# Substitutions in a nanobody designed against a DUF2023 protein

The target was a bacterial DUF2023 domain-containing protein.

Target sequence: MKVLSHHIYEYRKGLRNLILHTMKASQRHEAQMRLQRHGISYLVYELAPDKINIFFGAPECIEVLRRIGKNSLTDFTSEEDFILGTMLGYDRLQQCQRFLQRKRSDMAIADTANSPCRRWA

Starting nanobody, numbered sequentially along the chain: EVQLVESGGGVVQPGGSLRLSCAASGFTISRYTMYWYRQAAGIERELIAAIYYLGSTYYVDSVKGRFTISRDNSENTMYLQMNSLRAEDTGLYYCARPQTTGTVTEYNGKGWLSWGQGTLVTVSS

Structure prediction before any mutation:
Amino acid sequence: MKVLSHHIYEYRKGLRNLILHTMKASQRHEAQMRLQRHGISYLVYELAPDKINIFFGAPECIEVLRRIGKNSLTDFTSEEDFILGTMLGYDRLQQCQRFLQRKRSDMAIADTANSPCRRWA
Amino acid sequence: EVQLVESGGGVVQPGGSLRLSCAASGFTISRYTMYWYRQAAGIERELIAAIYYLGSTYYVDSVKGRFTISRDNSENTMYLQMNSLRAEDTGLYYCARPQTTGTVTEYNGKGWLSWGQGTLVTVSS
């Protein structure tokens, strides 16, 4: 929960517009209630019975994720992956390189954000 | 049309048990995260139990070990088994469903849950 509180602080200071945080399902309710108390929009993906991804931030960013309409980052297309990386504030050149690599491999699942090293899906 | 109908409330002595039911229509209950809330007089509704889409559960500390959430997919019904009831458990009990199905749950600042009408539980001391 300390990491979540730091992410909420970063969002409220305007340093980040969308945050992706992976956590234990046992912490889900407390995370949701903290975000709701701050009036922060969020979207939860259940990854496993014991693990979730939570996205939170600007309502526009959450709306984009909702319109993508998927429930796992591994299912994102290269275009959707690029949109997410842009919203998360990743380095633009690195996102372009990642996009081109994904298009060459014709595989959508290589590495998406899922860890302290900012990997996802 | 989405409908949630709670039943099974009533008057019970401290230490007694009740089983609440939430009959769902207009959707398949197993496709959604489902919640039980309760509301004591003059207080906002509080979440007391959840069963998430992939099967994990949540209980607020005040009911943990006494209440059990479950669902019966063949009857399209969710249950709340309440044991060792206390006076402070008195209130109106609601079941609720989020707007999104499956492994995804969204909150956007308003109207994120569909509610039933509630069933009254009174624990007389």

All structures were predicted, and every binding outcome was computed from their interfaces rather than measured.

## CDR3 along the target's strand

The first variant carried T105S in CDR3, where the threonine had hydrogen-bonded to target R28 and paired its backbone with that of target V44. For this variant, the predicted strength of binding shrank sharply, and the starting design remained the incumbent. The nanobody could no longer be placed reliably on the target. Since serine retains the hydroxyl, the missing methyl group probably mattered, perhaps because branching at the β-carbon favors an extended backbone.

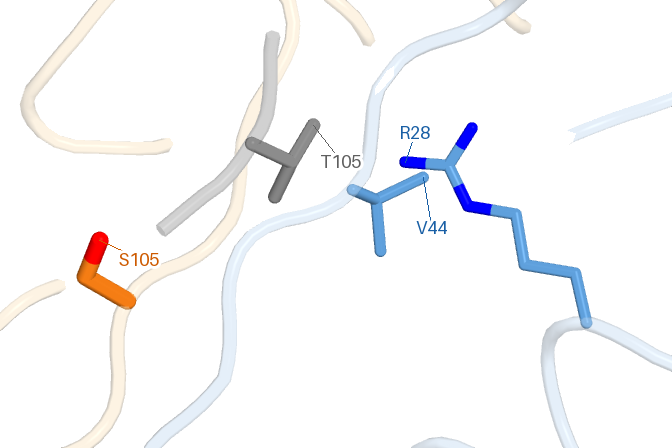
T105S overlaid on the earlier pose, with the old side chain gray, the new one orange and target R28 and V44 blue. Throughout, dashed lines are the polar contacts of just the one model drawn; only those that persist from model to model count as bonds in the text.

The next variant combined T105Y with L54I in CDR2, whose leucine had rested against target E46 and A48 and hydrogen-bonded to E46 through its backbone. As for this pair, the binder ended up binding far worse in the prediction. No dependable complex emerged. Tyrosine may have been too bulky beside target R28, but its effect could not be separated from that of isoleucine.

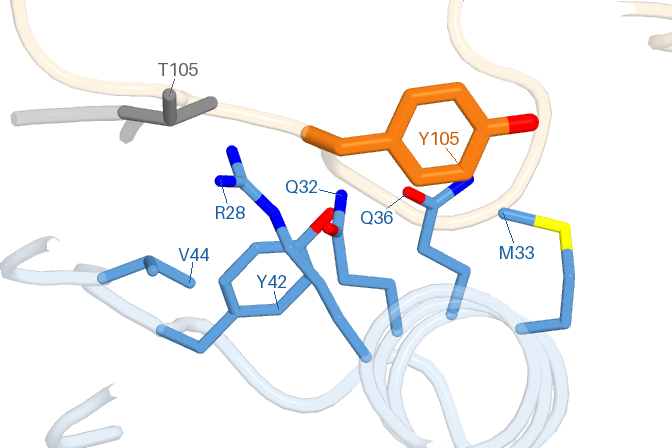
T105Y overlaid on the earlier pose, near target R28, Q32, Y42 and V44.

N108T replaced a CDR3 asparagine that had only grazed target S41. What it did to modelled binding was strengthen it greatly, and this variant became the incumbent. The threonine lightly touched target S41 and I62, contacts too slight to explain the gain. Its preference for extended conformations may have steadied the neighboring backbone.

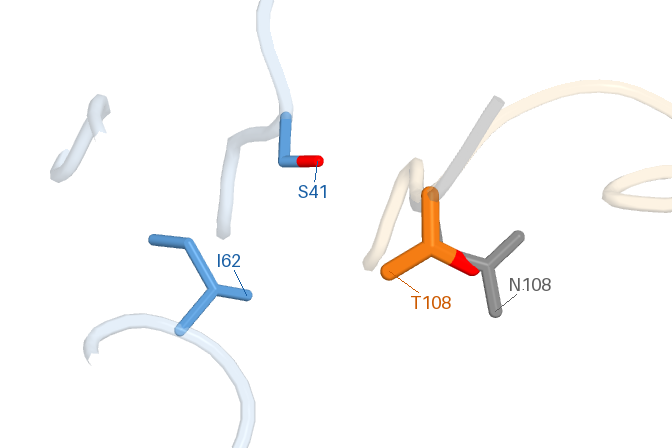
N108T beside target S41 and I62.

E106G removed a CDR3 glutamate that had lain against target I62 and R66, forming a salt bridge with R66 while close to the like-charged E63. The substitution left the nanobody a much weaker predicted binder, with no well-defined position on the target. Glycine probably both sacrificed side-chain packing and loosened the backbone of the paired segment.

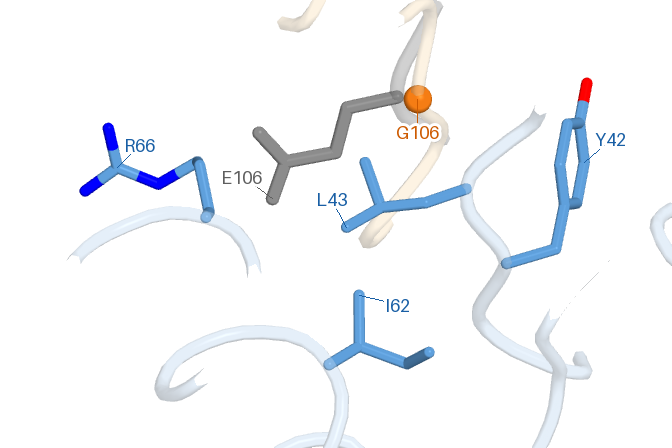
E106G with target Y42, L43, I62 and R66.

## The loops around target E46

T33S in CDR1 was tested with T103R in CDR3. Binder T33 had hydrogen-bonded to target E46, while T103 had packed against E46, paired with its backbone and hydrogen-bonded to target N71. For this variant, the computed strength of binding persisted at about the same level, and the incumbent was retained. S33 kept its bond, and R103 kept the pairing while bonding to the backbone of target E46 and L47. Contact with target L43 passed from binder V104 to E106. Gains and losses may have roughly cancelled.

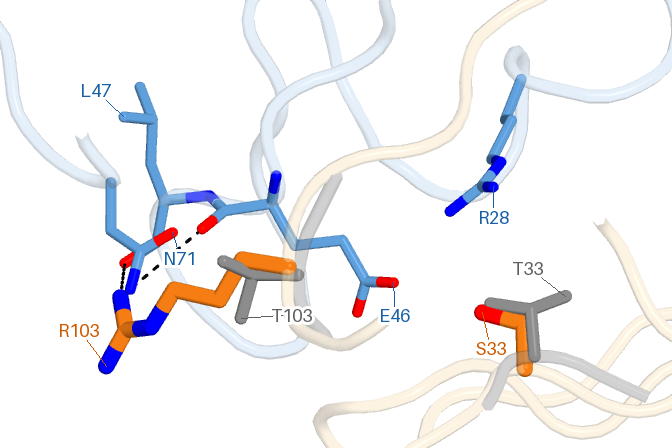
T103R and T33S with target R28, E46, L47 and N71.

L54A shortened the leucine lying on target E46 and A48, and the accompanying T101P altered a CDR3 residue with no consistent target contact. With these substitutions, the binder ended up with far worse predicted binding. Its placement became uncertain, which could have reflected lost packing, a loop distorted by proline, or both.

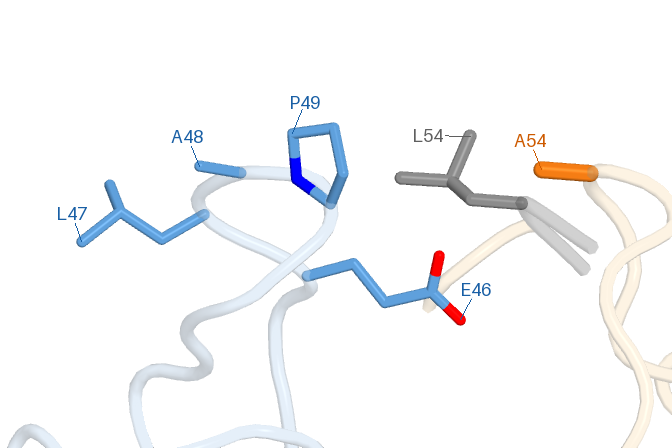
L54A with target E46, L47, A48 and P49.

T33Y and T105M put larger residues in place of the threonines that had bonded to target E46 and R28, respectively. What they did to expected binding was weaken it severely. No credible arrangement of the complex was found. Both substitutions removed a small hydroxyl-bearing side chain from beside a charged partner, so either could have been responsible.

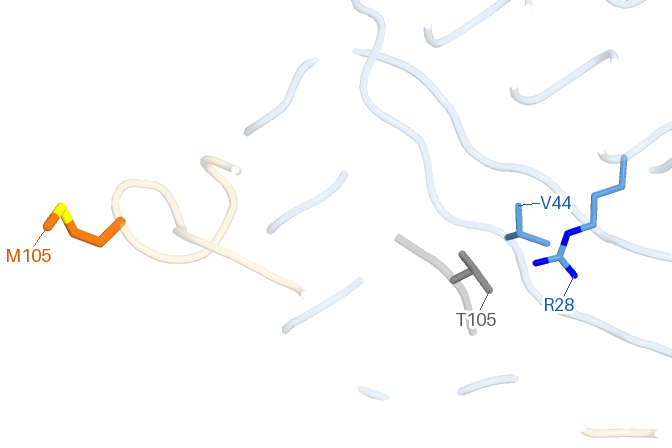
T105M overlaid on the earlier pose, beside target R28 and V44.

L54R and T103K introduced positive charges at two binder positions that had packed against target E46. They left the nanobody a far weaker binder in the model, without a settled binding mode. Charge complementary to E46 was apparently not enough, although neither substitution was examined alone.

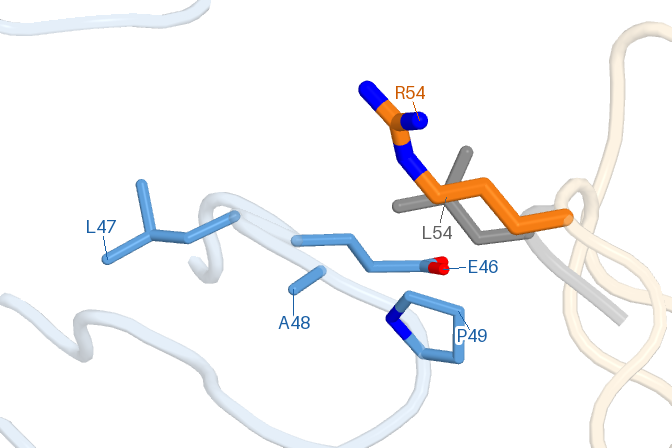
L54R overlaid on the earlier pose, near target E46, L47, A48 and P49.

L54I and T103V changed the same two neighbors of target E46 more conservatively. For this variant, the predicted strength of binding fell steeply, and the resulting complex was too uncertain to interpret. Valine lacks the hydroxyl that could bond to target N71, while isoleucine moves the branch toward the backbone. Both variants containing L54I fared badly, but each carried a second substitution.

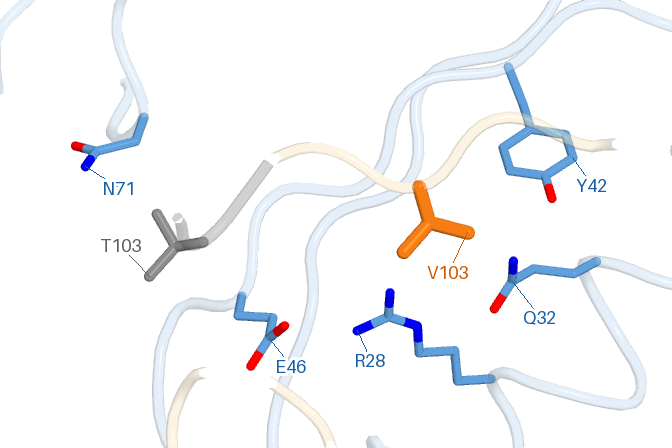
T103V overlaid on the earlier pose, with target residues including R28, E46 and N71.

## The target's strand and its flanks, R66 and P49

T33S, at the hydrogen bond to target E46, was next paired with E106V, which replaced the glutamate bridging to target R66. As for this combination, the binder ended up binding better in the prediction, and both substitutions joined N108T in the incumbent. S33 still bonded to E46, and V106 packed against target L43 and R66, although binder T103 lost its bond to target N71. The salt bridge was therefore dispensable here. Valine plausibly supplied nonpolar packing and relieved repulsion from target E63, but its contribution was not isolated.

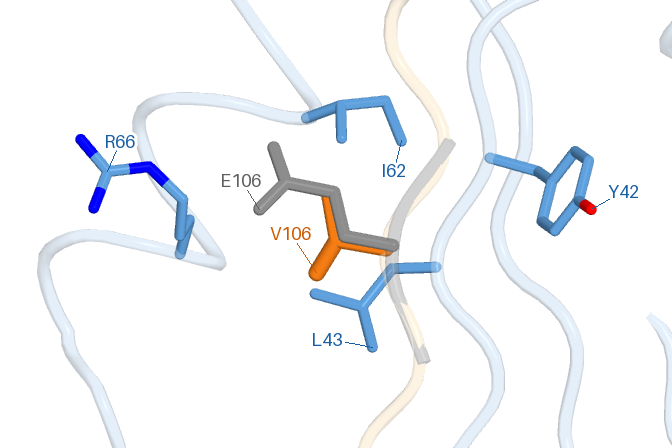
E106V with target Y42, L43, I62 and R66.

T103Y and T105G altered the residues that had paired with the backbone of target E46 and V44, the second also bonding to target R28. Their effect on computed binding was to weaken it greatly. No reliable pose remained. A flexible glycine could have undermined the pairing, in keeping with the other losses at binder position 105, though the tyrosine may also have interfered.

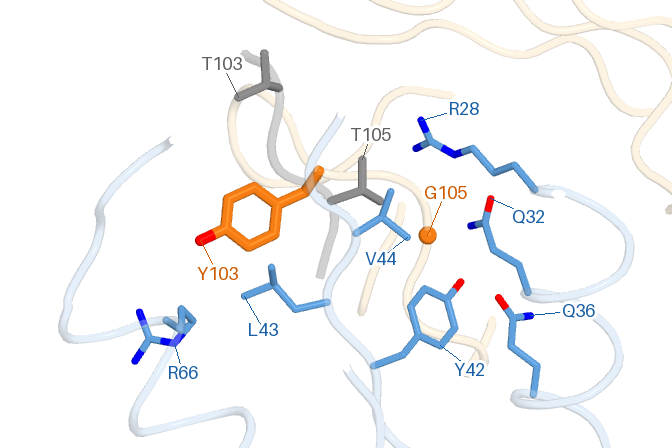
T103Y and T105G overlaid on the earlier pose, with target residues including R28, Y42, L43 and V44.

L54M exchanged a leucine that in this incumbent touched target E46, A48 and P49. It left the nanobody an about equally good predicted binder and was not carried forward. Methionine preserved the backbone bond to E46 and lay against target E46, L47 and A48, suggesting that another long nonpolar side chain could cover this surface.

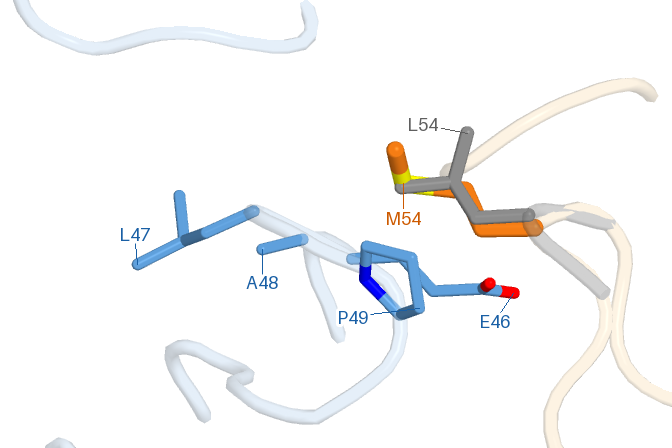
L54M with target E46, L47, A48 and P49.

V106W enlarged the binder residue resting on target L43 and R66. For this variant, the modelled strength of binding shrank drastically. Tryptophan touched the same two residues, so the contacts alone did not explain the loss. Its large ring may have been hard to accommodate without straining the adjacent backbone pairing.

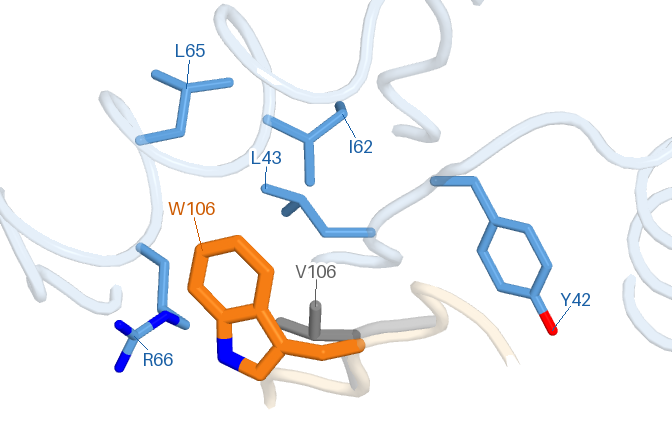
V106W with target Y42, L43, I62, L65 and R66.

T105Y, at the contact with target R28 and V44, was then combined with Y107L. Binder Y107 had packed against target Q36, I40 and Y42 and paired with the backbone of Y42. With both substitutions, the binder ended up with much worse expected binding, and its orientation was unresolved. Losing the aromatic ring may have contributed, but every variant that replaced T105 had fared badly, so the cost of Y107L remained unknown.

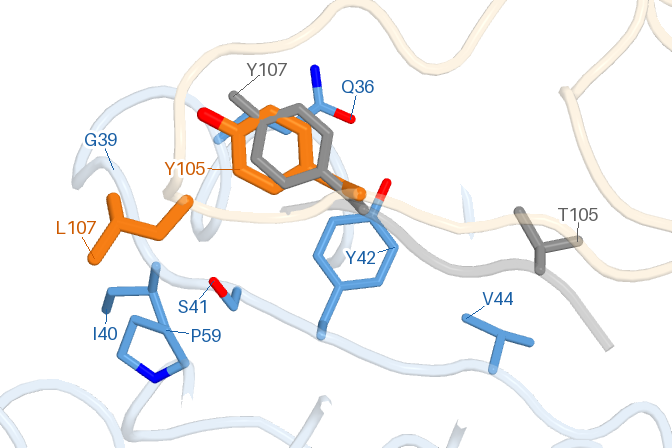
T105Y and Y107L overlaid on the earlier pose, near target Q36, I40, Y42 and V44.

L54V shortened the side chain spanning target E46, A48 and P49. What it did to predicted binding was weaken it, and the incumbent stood. Valine kept only the contacts with E46, and binder Y53 lost its backbone bond to that residue, although T103 regained its bond to target N71. A short, β-branched side chain probably reached too little of the surface and shifted CDR2.

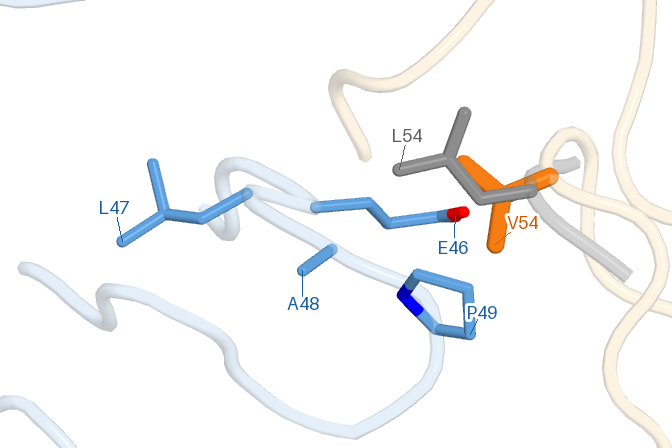
L54V with target E46, L47, A48 and P49.

I29V, at a CDR1 position without a persistent target contact, accompanied T103P, where threonine had packed against target E46 and paired with its backbone. The pair left the nanobody a stronger predicted binder, and this variant became the incumbent. Proline kept the backbone bond, presumably through its carbonyl, and packed against target E46 and N71. Its ring may have held CDR3 in a suitable shape, although an indirect contribution from V29 could not be excluded.

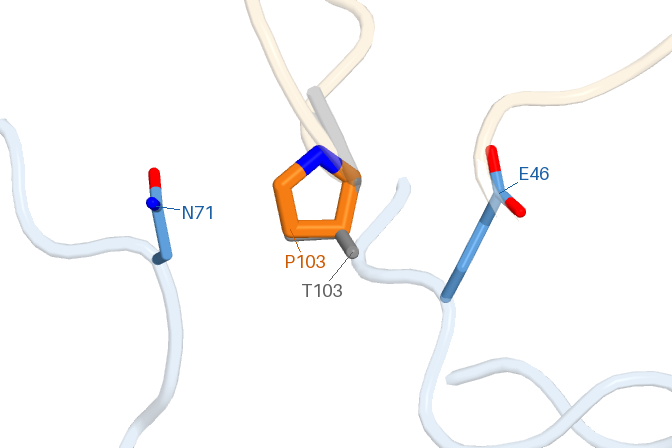
T103P with target E46 and N71.

## The interface as a whole

The best design carried I29V, T33S, T103P, E106V and N108T. It had a confidently modelled interface and was predicted to bind far better than the starting nanobody.

Final sequence: EVQLVESGGGVVQPGGSLRLSCAASGFTVSRYSMYWYRQAAGIERELIAAIYYLGSTYYVDSVKGRFTISRDNSENTMYLQMNSLRAEDTGLYYCARPQTTGPVTVYTGKGWLSWGQGTLVTVSS

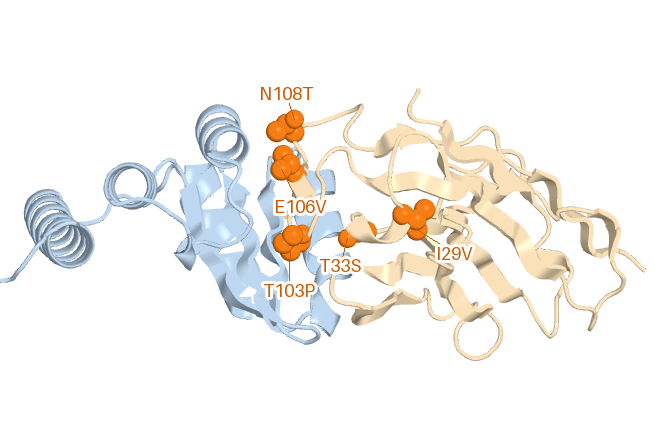
The final complex, with the target pale blue, the binder pale orange and side chains differing from the start as orange spheres.

The predictions favored a CDR3 running alongside the target's strand, with binder positions 103, 105 and 107 pairing with the backbone of target E46, V44 and Y42. Position 105 appeared to need threonine, bonded to target R28, since even serine was a poor replacement. Position 106 suited a moderately sized side chain such as valine, and position 108 favored threonine over asparagine. Position 103 accepted threonine, arginine or proline in the combinations tested. Binder V104 and Y107 supplied further packing, though neither was varied alone.

Around target E46, the favored designs had a small hydroxyl-bearing residue at binder position 33 and leucine or methionine at 54. Binder Y52 covered target R28, while binder L47 and Y58 met target H29; none of these was varied. The predictions argued against replacing T105, shortening the side chain at 54, or placing glycine or tryptophan at 106.